User: The target is HpxZ, an oxalurate catabolism protein from Pseudomonadota, and the binder is a nanobody.

Target sequence: MQINDAEIVAEVRAAFDGYEIALCANDLAMLRELFWASPLTLRYGPRENLYGADAIHAFRAGRPAIQRPRDLLRVIISTFGRDAATANAEFMMPGDARLGRQSQTWIRTPNGWRIVAAHVSYEEP

Starting nanobody: EVQLVESGGGLVQAGESLRLSCAASGSLSRFPLMGWYRQPPGKQREGVAAIIRSNKTYYAESVKGRFAISKANAKNTVYLQMNSLRPEDTAVYYCKVYTDYGSYWGQGTQVTVSS

Structure prediction before any mutation:
């Protein structure tokens, strides 16, 4: 198993960048596309646990339909073979002085790279 | 290793200003993120202000418009200008810096705002 093959890292980084654009724009259709369509997909948010792709979509659809820009300070992509990866980001939100952190597990499916697990937290002071 | 020394705390009356300083060992260019936190009496520590390498700044809503974070790279120092101080700003104020491999806290400096 090759770790951090440059071509695969670049593929996952492109997928992550597509996620970031969709997230900041609140593009719900693209966000739904980027998450694995499975009851096994999960997202742990700062105040909620979301089990299944449908729950993740419903949560985002139930929020105000506004753009949520953020500043990425660091993005670390690690790939394990050609079909599995993690993406880890550190970020700042407007109006918040805390460091935000996001971890994602990406899997290559026949339809492209998909997020199968995600965790977002803020560093406790 | 990173050493941080805060200074500039003290006792002031409501409406007055204070400037806190945080002197870092070595270059501030090592830190993608630097910030100020505070711990009010009997409460959990909370974020106050942050500055990133590009000089973009972030503030808690309770201090926005009254506090200003800045840095002087030549002096390896991060500042917190605190204006229009209120009794609820009374806290121990801590400087924190982040590196690519961890984060470091200062020892804290007491700010007391009397009515």
């Amino acid at each position: 198993m090759q770790i951090n093959d440059a071509e695969i890292v670049a593929e996952v980084r492109a997928a992550f960048d597509g996620y970031e654009i969709a997230l900041c724009a609140n593009d719900l259709a693209m966000l739904r596309e980027l998450f694995w369509a499975s009851p096994l997909t999960l997202r742990y948010g700062p105040r909620e646990n979301l089990y299944g792709a449908d729950a993740i979509h419903a949560f985002r659809a139930g929020r105000p339909a506004i753009q949520r820009p953020r500043d990425l300070l660091r993005v670390i992509i690690s790939t394990f073979g050609r079909d599995a990866a993690t993406a880890n980001a550190e970020f700042m939100m407007p109006g918040d002085a805390r460091l935000g952190r996001q971890s994602q597990t990406w899997i290559r499916t026949p339809n492209g790279w998909r997020i199968v697990a995600a965790h977002v937290s803020y560093e406790e002071p | 290793e990173v050493q941080l020394v805060e200074s500039g705390g003290g006792l002031v009356q409501a409406g007055e200003s204070l400037r806190l300083s945080c002197a870092a060992s070595g270059s501030l260019s090592r830190f993608p993120l630097m910030g100020w936190y505070r711990q009010p009496p009997g409460k959990q520590r909370e974020g106050v202000a942050a500055i990133i390498r590009s000089n973009k700044t972030y503030y808690a809503e309770s201090v926005k418009g009254r506090f200003a974070i800045s840095k002087a790279n030549a002096k390896n120092t991060v500042y917190l200008q605190m204006n229009s101080l209120r009794p609820e700003d009374t806290a121990v104020y801590y400087c924190k810096v982040y590196t690519d491999y961890g984060s470091y806290w200062g020892q804290g400096t007491q700010v007391t705002v009397s009515s």

How does this design sit on the target?

Reply: The structures are models, and every effect on binding is an estimate that no experiment has tested. Numbering runs sequentially along each chain, without an antibody scheme.

The nanobody's L33, in CDR1, rests against a hydrophobic patch formed by target L73, M92 and L99. In CDR2, I52 meets target L73, K56 makes a salt bridge with target D71, and Y58 hydrogen-bonds to that aspartate while leaning on target M92. In CDR3, K96 pairs with target E123, Y98 lies against target L99 and hydrogen-bonds to E123, and D100 has a backbone hydrogen bond with target R74. Framework residues Y37 and R45 contact target P125.

Each mutation is made in the nanobody and judged against the reference, the best design so far.

User: What's the verdict on K96→N?

Reply: Strongly unfavourable, with much weaker predicted binding. The CDR3 lysine offers a positive charge to target E123, whereas asparagine is shorter and neutral. The variant has no reliable modelled placement, so its contacts can't be read, but losing the salt bridge is a plausible cause.

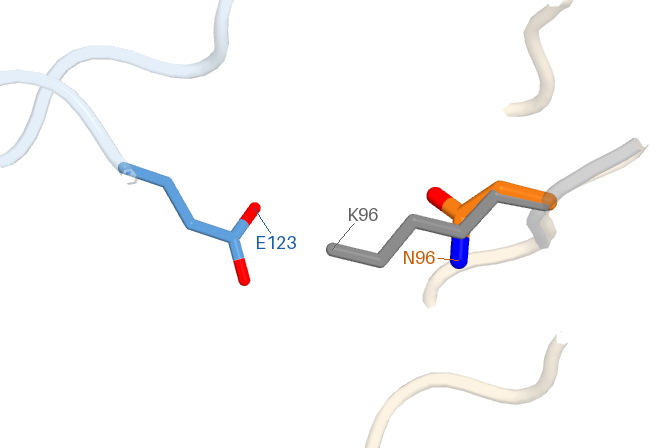
K96→N is overlaid on the reference pose near target E123, with the old side chain gray, the new one orange and the target blue. Each close-up shows one of several predicted models, with close polar atoms joined by dashes; some don't hold up in repeat predictions, and the text doesn't count them.

User: Is the interaction with the target likely to be reinforced by K56→I + S103→D?

Reply: No, it is predicted to be badly undermined, and the binding position becomes uncertain. Isoleucine can't replace the CDR2 lysine's salt bridge with target D71. In CDR3, S103 only grazes target E123, but an aspartate there could repel it. Either mutation, or both, may be responsible.

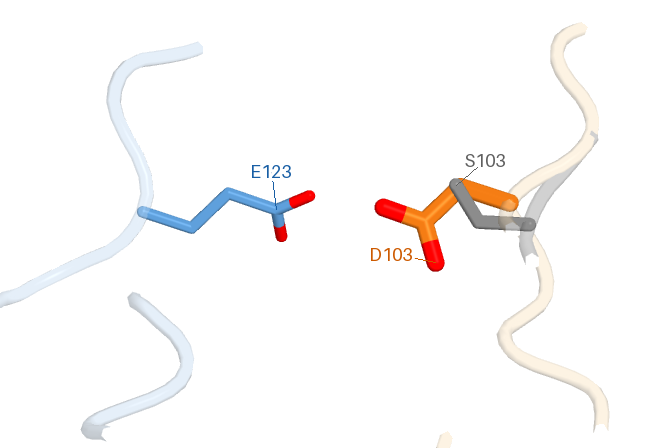
S103→D is overlaid on the reference pose beside target E123.

User: Would K56→L alone tighten or loosen the grip?

Reply: Loosen it, by the prediction. Lysine both lies against target D71 and complements its charge, while leucine hardly reaches it. This single mutation suggests that a hydrophobic side chain is a poor substitute beside that carboxylate.

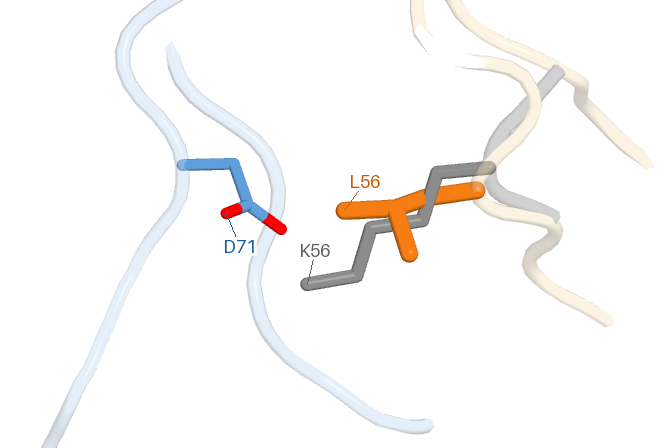
K56→L is shown with target D71.

User: Can the I52→G + Y58→N variant out-bind the reference?

Reply: No, it is expected to fall far short, and it finds no dependable pose. Glycine removes the side chain that covers target L73, and asparagine lacks the ring that rests on target M92 and reaches toward D71. CDR2 probably loses too much hydrophobic surface, though the two effects can't be separated.

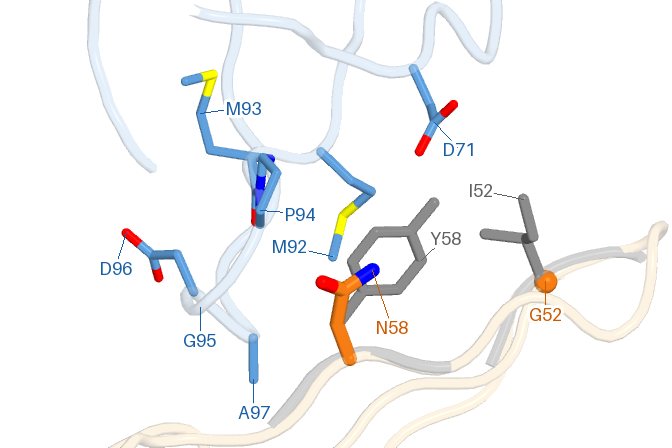
I52→G + Y58→N is overlaid on the reference pose near target D71 and the stretch from M92 to A97.

User: How does D100→E + S103→A fare?

Reply: Unfavourably, with weaker predicted binding. The backbone hydrogen bond between D100 and target R74 gives way to a marginal contact, even though glutamate keeps the charge. Alanine also loses the serine's faint touch on target E123. Neither CDR3 mutation can be blamed individually.

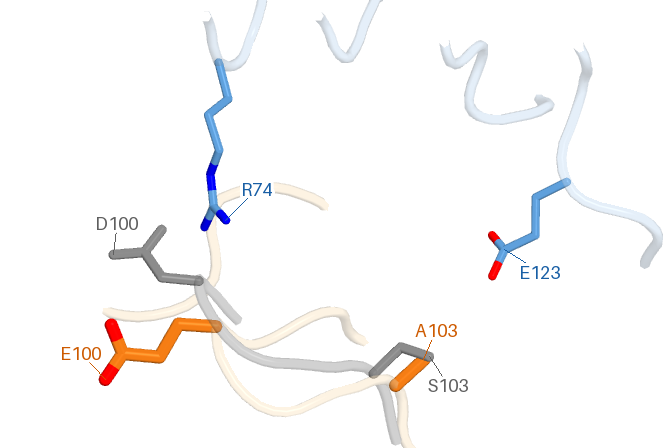
D100→E + S103→A is shown with target R74 and E123.

User: Is L33→V + A50→S likely to strengthen the interaction?

Reply: No, the prediction is that it weakens. The shorter valine only skims target L73 and L99 and loses M92. In CDR2, A50 just brushes target M92 and A97, and serine adds a hydrogen bond to the A97 backbone. That bond may not compensate for poorer filling of the hydrophobic patch.

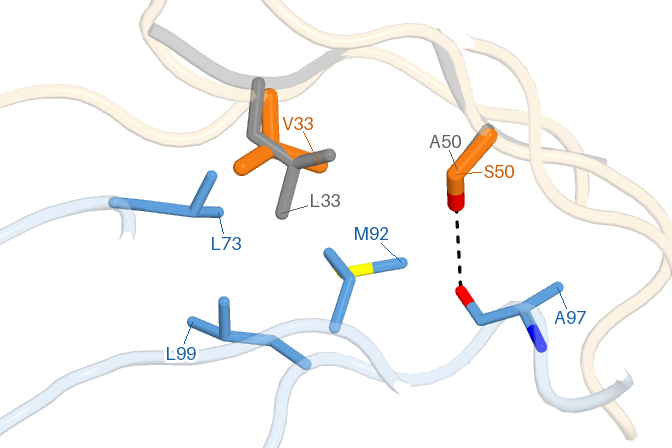
L33→V + A50→S is shown with target L73, M92, A97 and L99.

User: Would L33→V + D100→N tighten or loosen the hold?

Reply: The modelled hold loosens. Valine again withdraws from the target's hydrophobic patch, and the neutral asparagine keeps only a trace of contact with target R74, without the backbone hydrogen bond. Valine is a suspect in both pairings, but neither isolates it.

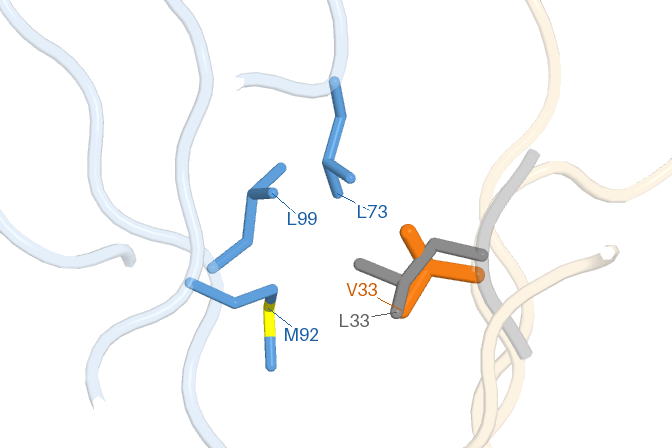
L33→V is shown with target L73, M92 and L99.

User: Can the Y59→Q variant out-bind the reference?

Reply: Yes, it is predicted to, and it becomes the new reference. This CDR2 position lies at the rim, where tyrosine brushes the target loop at G95, D96 and A97. Glutamine, smaller and more flexible, brushes only G95 and D96. No new bond appears, so the contacts don't explain the gain.

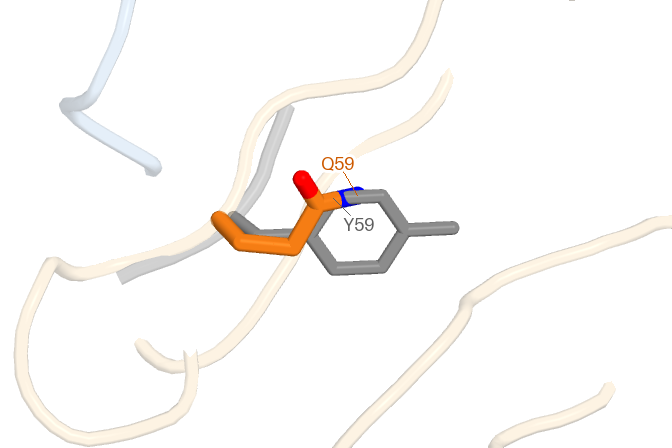
Y59→Q is shown, with no target residue near enough to be drawn.

User: With Q59 carried forward, what's the verdict on L33→M + D100→W?

Reply: Very unfavourable: predicted binding drops sharply and the pose can't be trusted. Methionine changes the shape presented to target L73, M92 and L99, while tryptophan puts a bulky ring where a small acid sits by target R74. Crowding is conceivable, but this pair alone can't locate the problem.

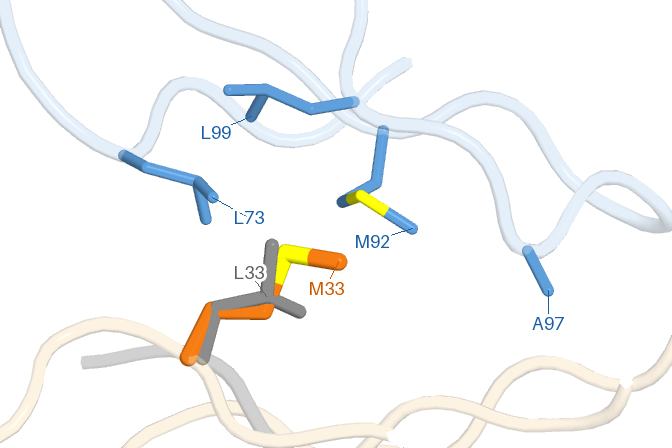
L33→M is shown with target L73, M92, A97 and L99.

User: Is L33→M by itself likely to reinforce the interaction?

Reply: No, it is expected to undermine it, though less severely. Methionine reaches the same target residues as leucine, L73, M92 and L99, so the contacts give no clear reason. Its flexible, unbranched chain may fit less snugly. The milder result suggests that D100→W adds to the damage in the preceding design.

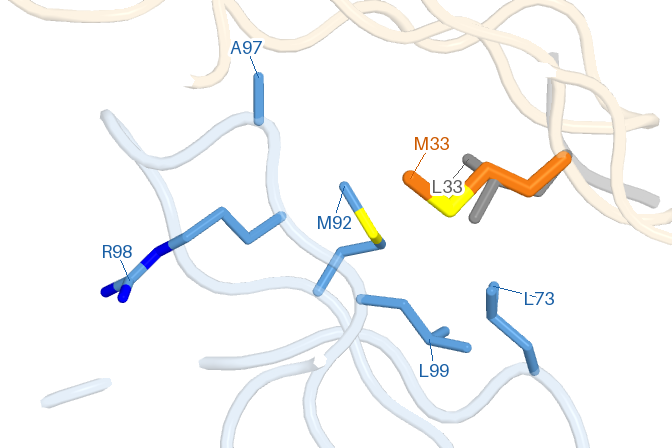
L33→M is shown with target L73, M92, A97, R98 and L99.

User: Would L33→D tighten or loosen the grip?

Reply: Loosen it greatly, according to the prediction, leaving no convincing bound arrangement. Aspartate would face the target's greasy L73, M92 and L99 in place of leucine. Burying a charge there would cost it its surrounding water and provide no partner in return.

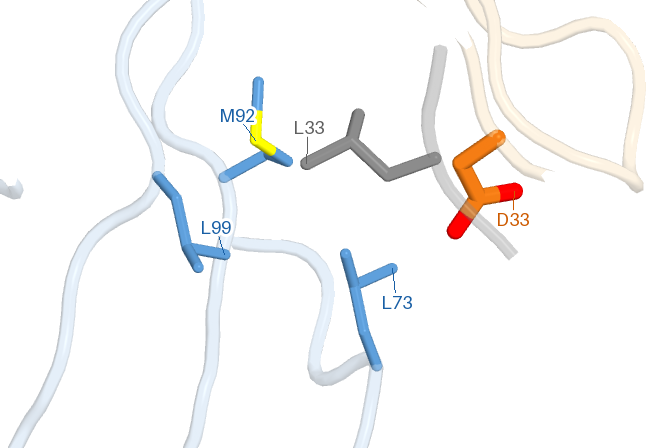
L33→D is overlaid on the reference pose beside target L73, M92 and L99.

User: Can the K96→W variant out-bind the reference?

Reply: No, its predicted binding falls far short, and its placement is unresolved. Tryptophan offers plenty of surface but no charge for target E123. Since a small polar residue and a large aromatic one both fare badly here, the lysine's salt bridge is probably what counts.

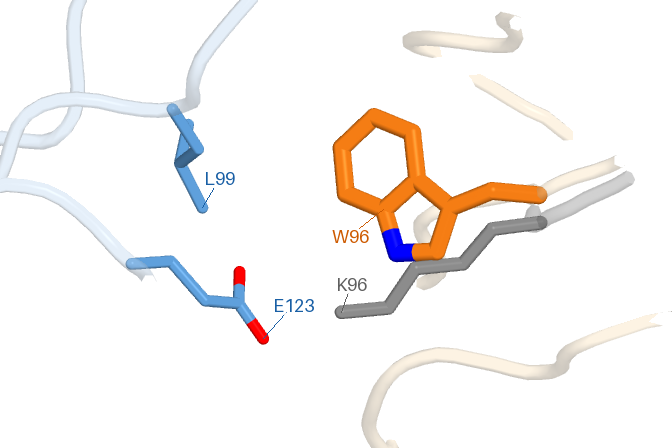
K96→W is shown with target L99 and E123.

User: What's the verdict on L33→I?

Reply: Unfavourable, with binding predicted to weaken. Isoleucine still meets target L73 and L99 but loses M92. It has leucine's size and branches closer to the backbone. Together with the methionine and valine designs, this suggests that the patch selects for shape as well as hydrophobicity.

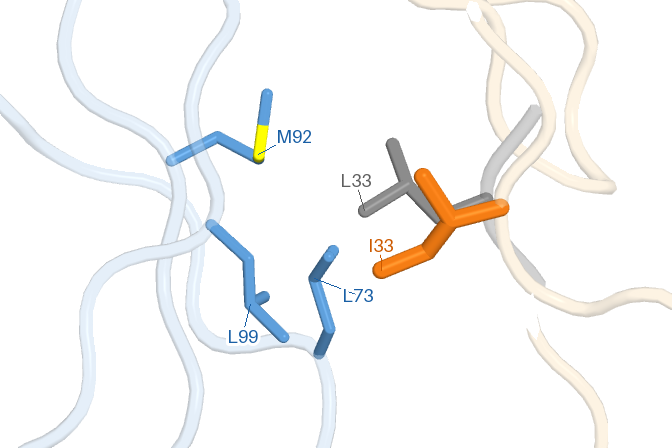
L33→I is shown with target L73, M92 and L99.

User: Is P32→Y likely to reinforce the interaction?

Reply: Yes, it is predicted to, and this design takes over as the reference. The CDR1 proline has no consistent contact with the target. Tyrosine lays its ring against target L73 and R74 and hydrogen-bonds to target E90. A contact between nanobody A50 and target A97 is lost, but the gains apparently outweigh it. Tyrosine suits such a mixed surface, with a ring for the nonpolar parts and a hydroxyl for the carboxylate.

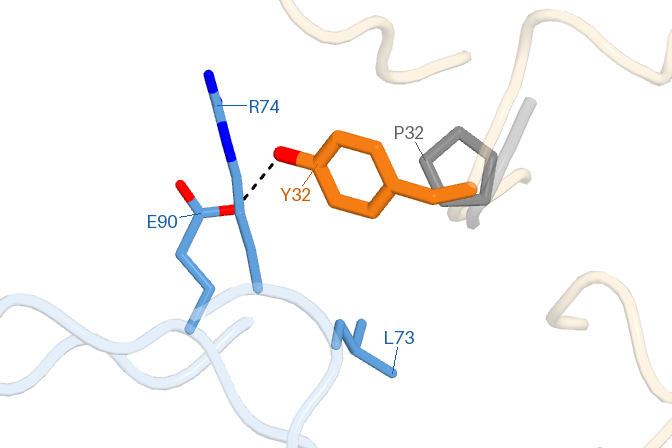
P32→Y is shown with target L73, R74 and E90.

User: Now that Y32 is in place, would Y58→H + Y98→L tighten or loosen the hold?

Reply: The predicted hold is far looser. Histidine preserves the hydrogen bond to target D71 and the contact with M92, and adds a bond to the target's M93 backbone. Leucine stays against target L99 but gives up both the contact and the hydrogen bond with E123.

Elsewhere, nanobody A50 gains contact with target M92, and I52 with target D71. However, nanobody Y32 loses its bond to target E90, and L33 parts from target L99. The interface seems to shift, with Y98→L the likelier cause, though it isn't isolated.

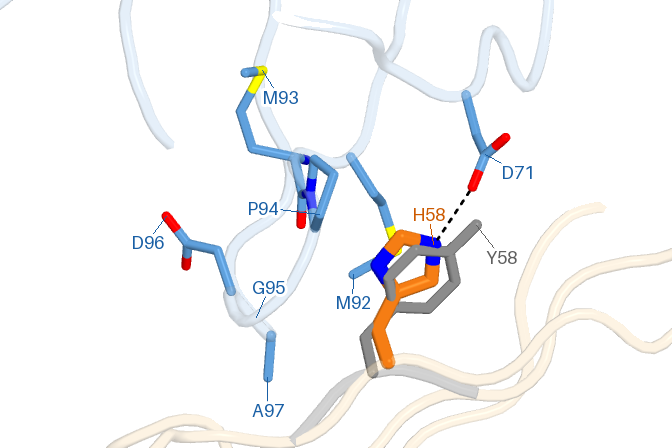
Y58→H is shown with target D71 and the stretch from M92 to A97.

User: Can the Y58→F + D100→E variant out-bind the reference?

Reply: Yes, the prediction says it can, and both mutations enter the reference. Phenylalanine gives up the hydrogen bond to target D71 but sits against D71, M92 and M93, so the hydroxyl appears dispensable. Glutamate again makes only glancing contact with target R74, without the backbone bond. The ring's broader contact is a plausible source of the gain, but neither mutation is tried alone.

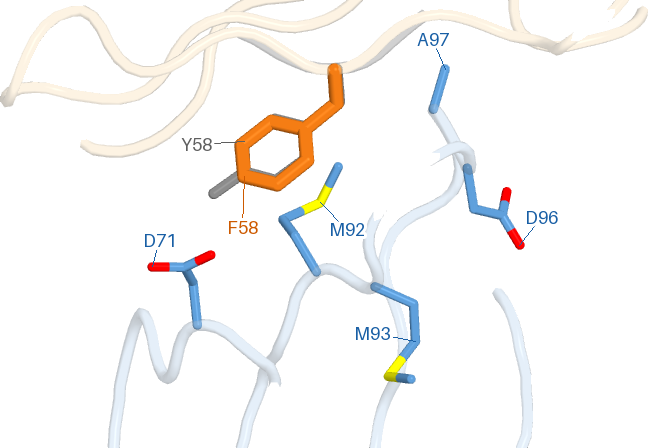
Y58→F is shown with target D71, M92, M93, D96 and A97.

User: How does Y32→I + Y98→I fare?

Reply: Very unfavourably, with much weaker predicted binding. I32 keeps target L73 but loses R74 and the bond to E90. I98 keeps target L99 but loses E123, and nanobody L33 slips off target L99. Each isoleucine retains a hydrophobic contact while shedding the tyrosine's reach and hydroxyl, and their separate costs are unknown.

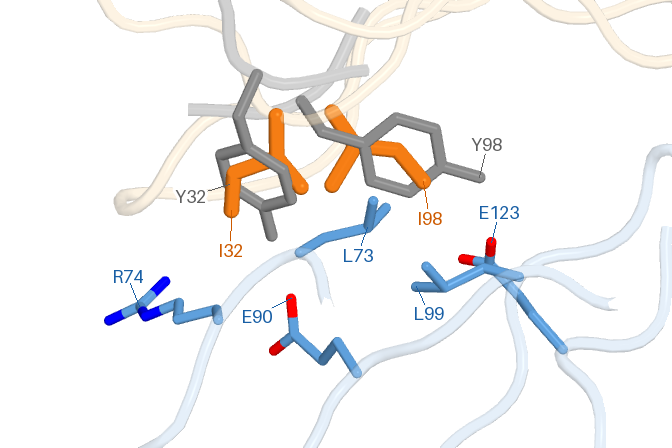
Y32→I + Y98→I is shown with target L73, R74, E90, L99 and E123.

User: Which design is best overall?

Reply: The one carrying P32→Y + Y58→F + Y59→Q + D100→E. It is predicted to bind far better than the start, with a confidently modelled interface.

Final nanobody: EVQLVESGGGLVQAGESLRLSCAASGSLSRFYLMGWYRQPPGKQREGVAAIIRSNKTFQAESVKGRFAISKANAKNTVYLQMNSLRPEDTAVYYCKVYTEYGSYWGQGTQVTVSS

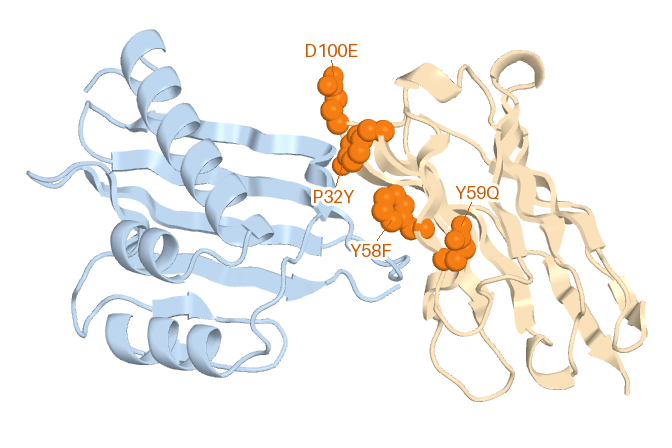
The final complex shows the target in pale blue and the nanobody in pale orange, with mutated side chains as orange spheres.

User: What does this target want from a binder?

Reply: The predictions favour a well-fitted hydrophobic centre with partners for the surrounding acids. On the nanobody, leucine at 33 suits target L73, M92 and L99 better than any replacement tried. I52 and an aromatic ring at 58 extend that cover, while framework Y37, R45 and W105 rest against target P125.

Around the centre, the models favour lysines at nanobody 56 and 96 for target D71 and E123, and tyrosines at 32 and 98, which combine nonpolar contact with hydrogen bonds to target E90 and E123. Glutamine at 59 is preferred to tyrosine for unclear reasons, and glutamate at 100 is supported only alongside F58.

The predictions argue against removing either lysine's charge, or putting a charge or a different shape at 33. With less certainty, because the evidence comes from paired mutations, they also discourage shrinking 52 and 58 together, tryptophan at 100, and aliphatic replacements for the tyrosines at 32 and 98.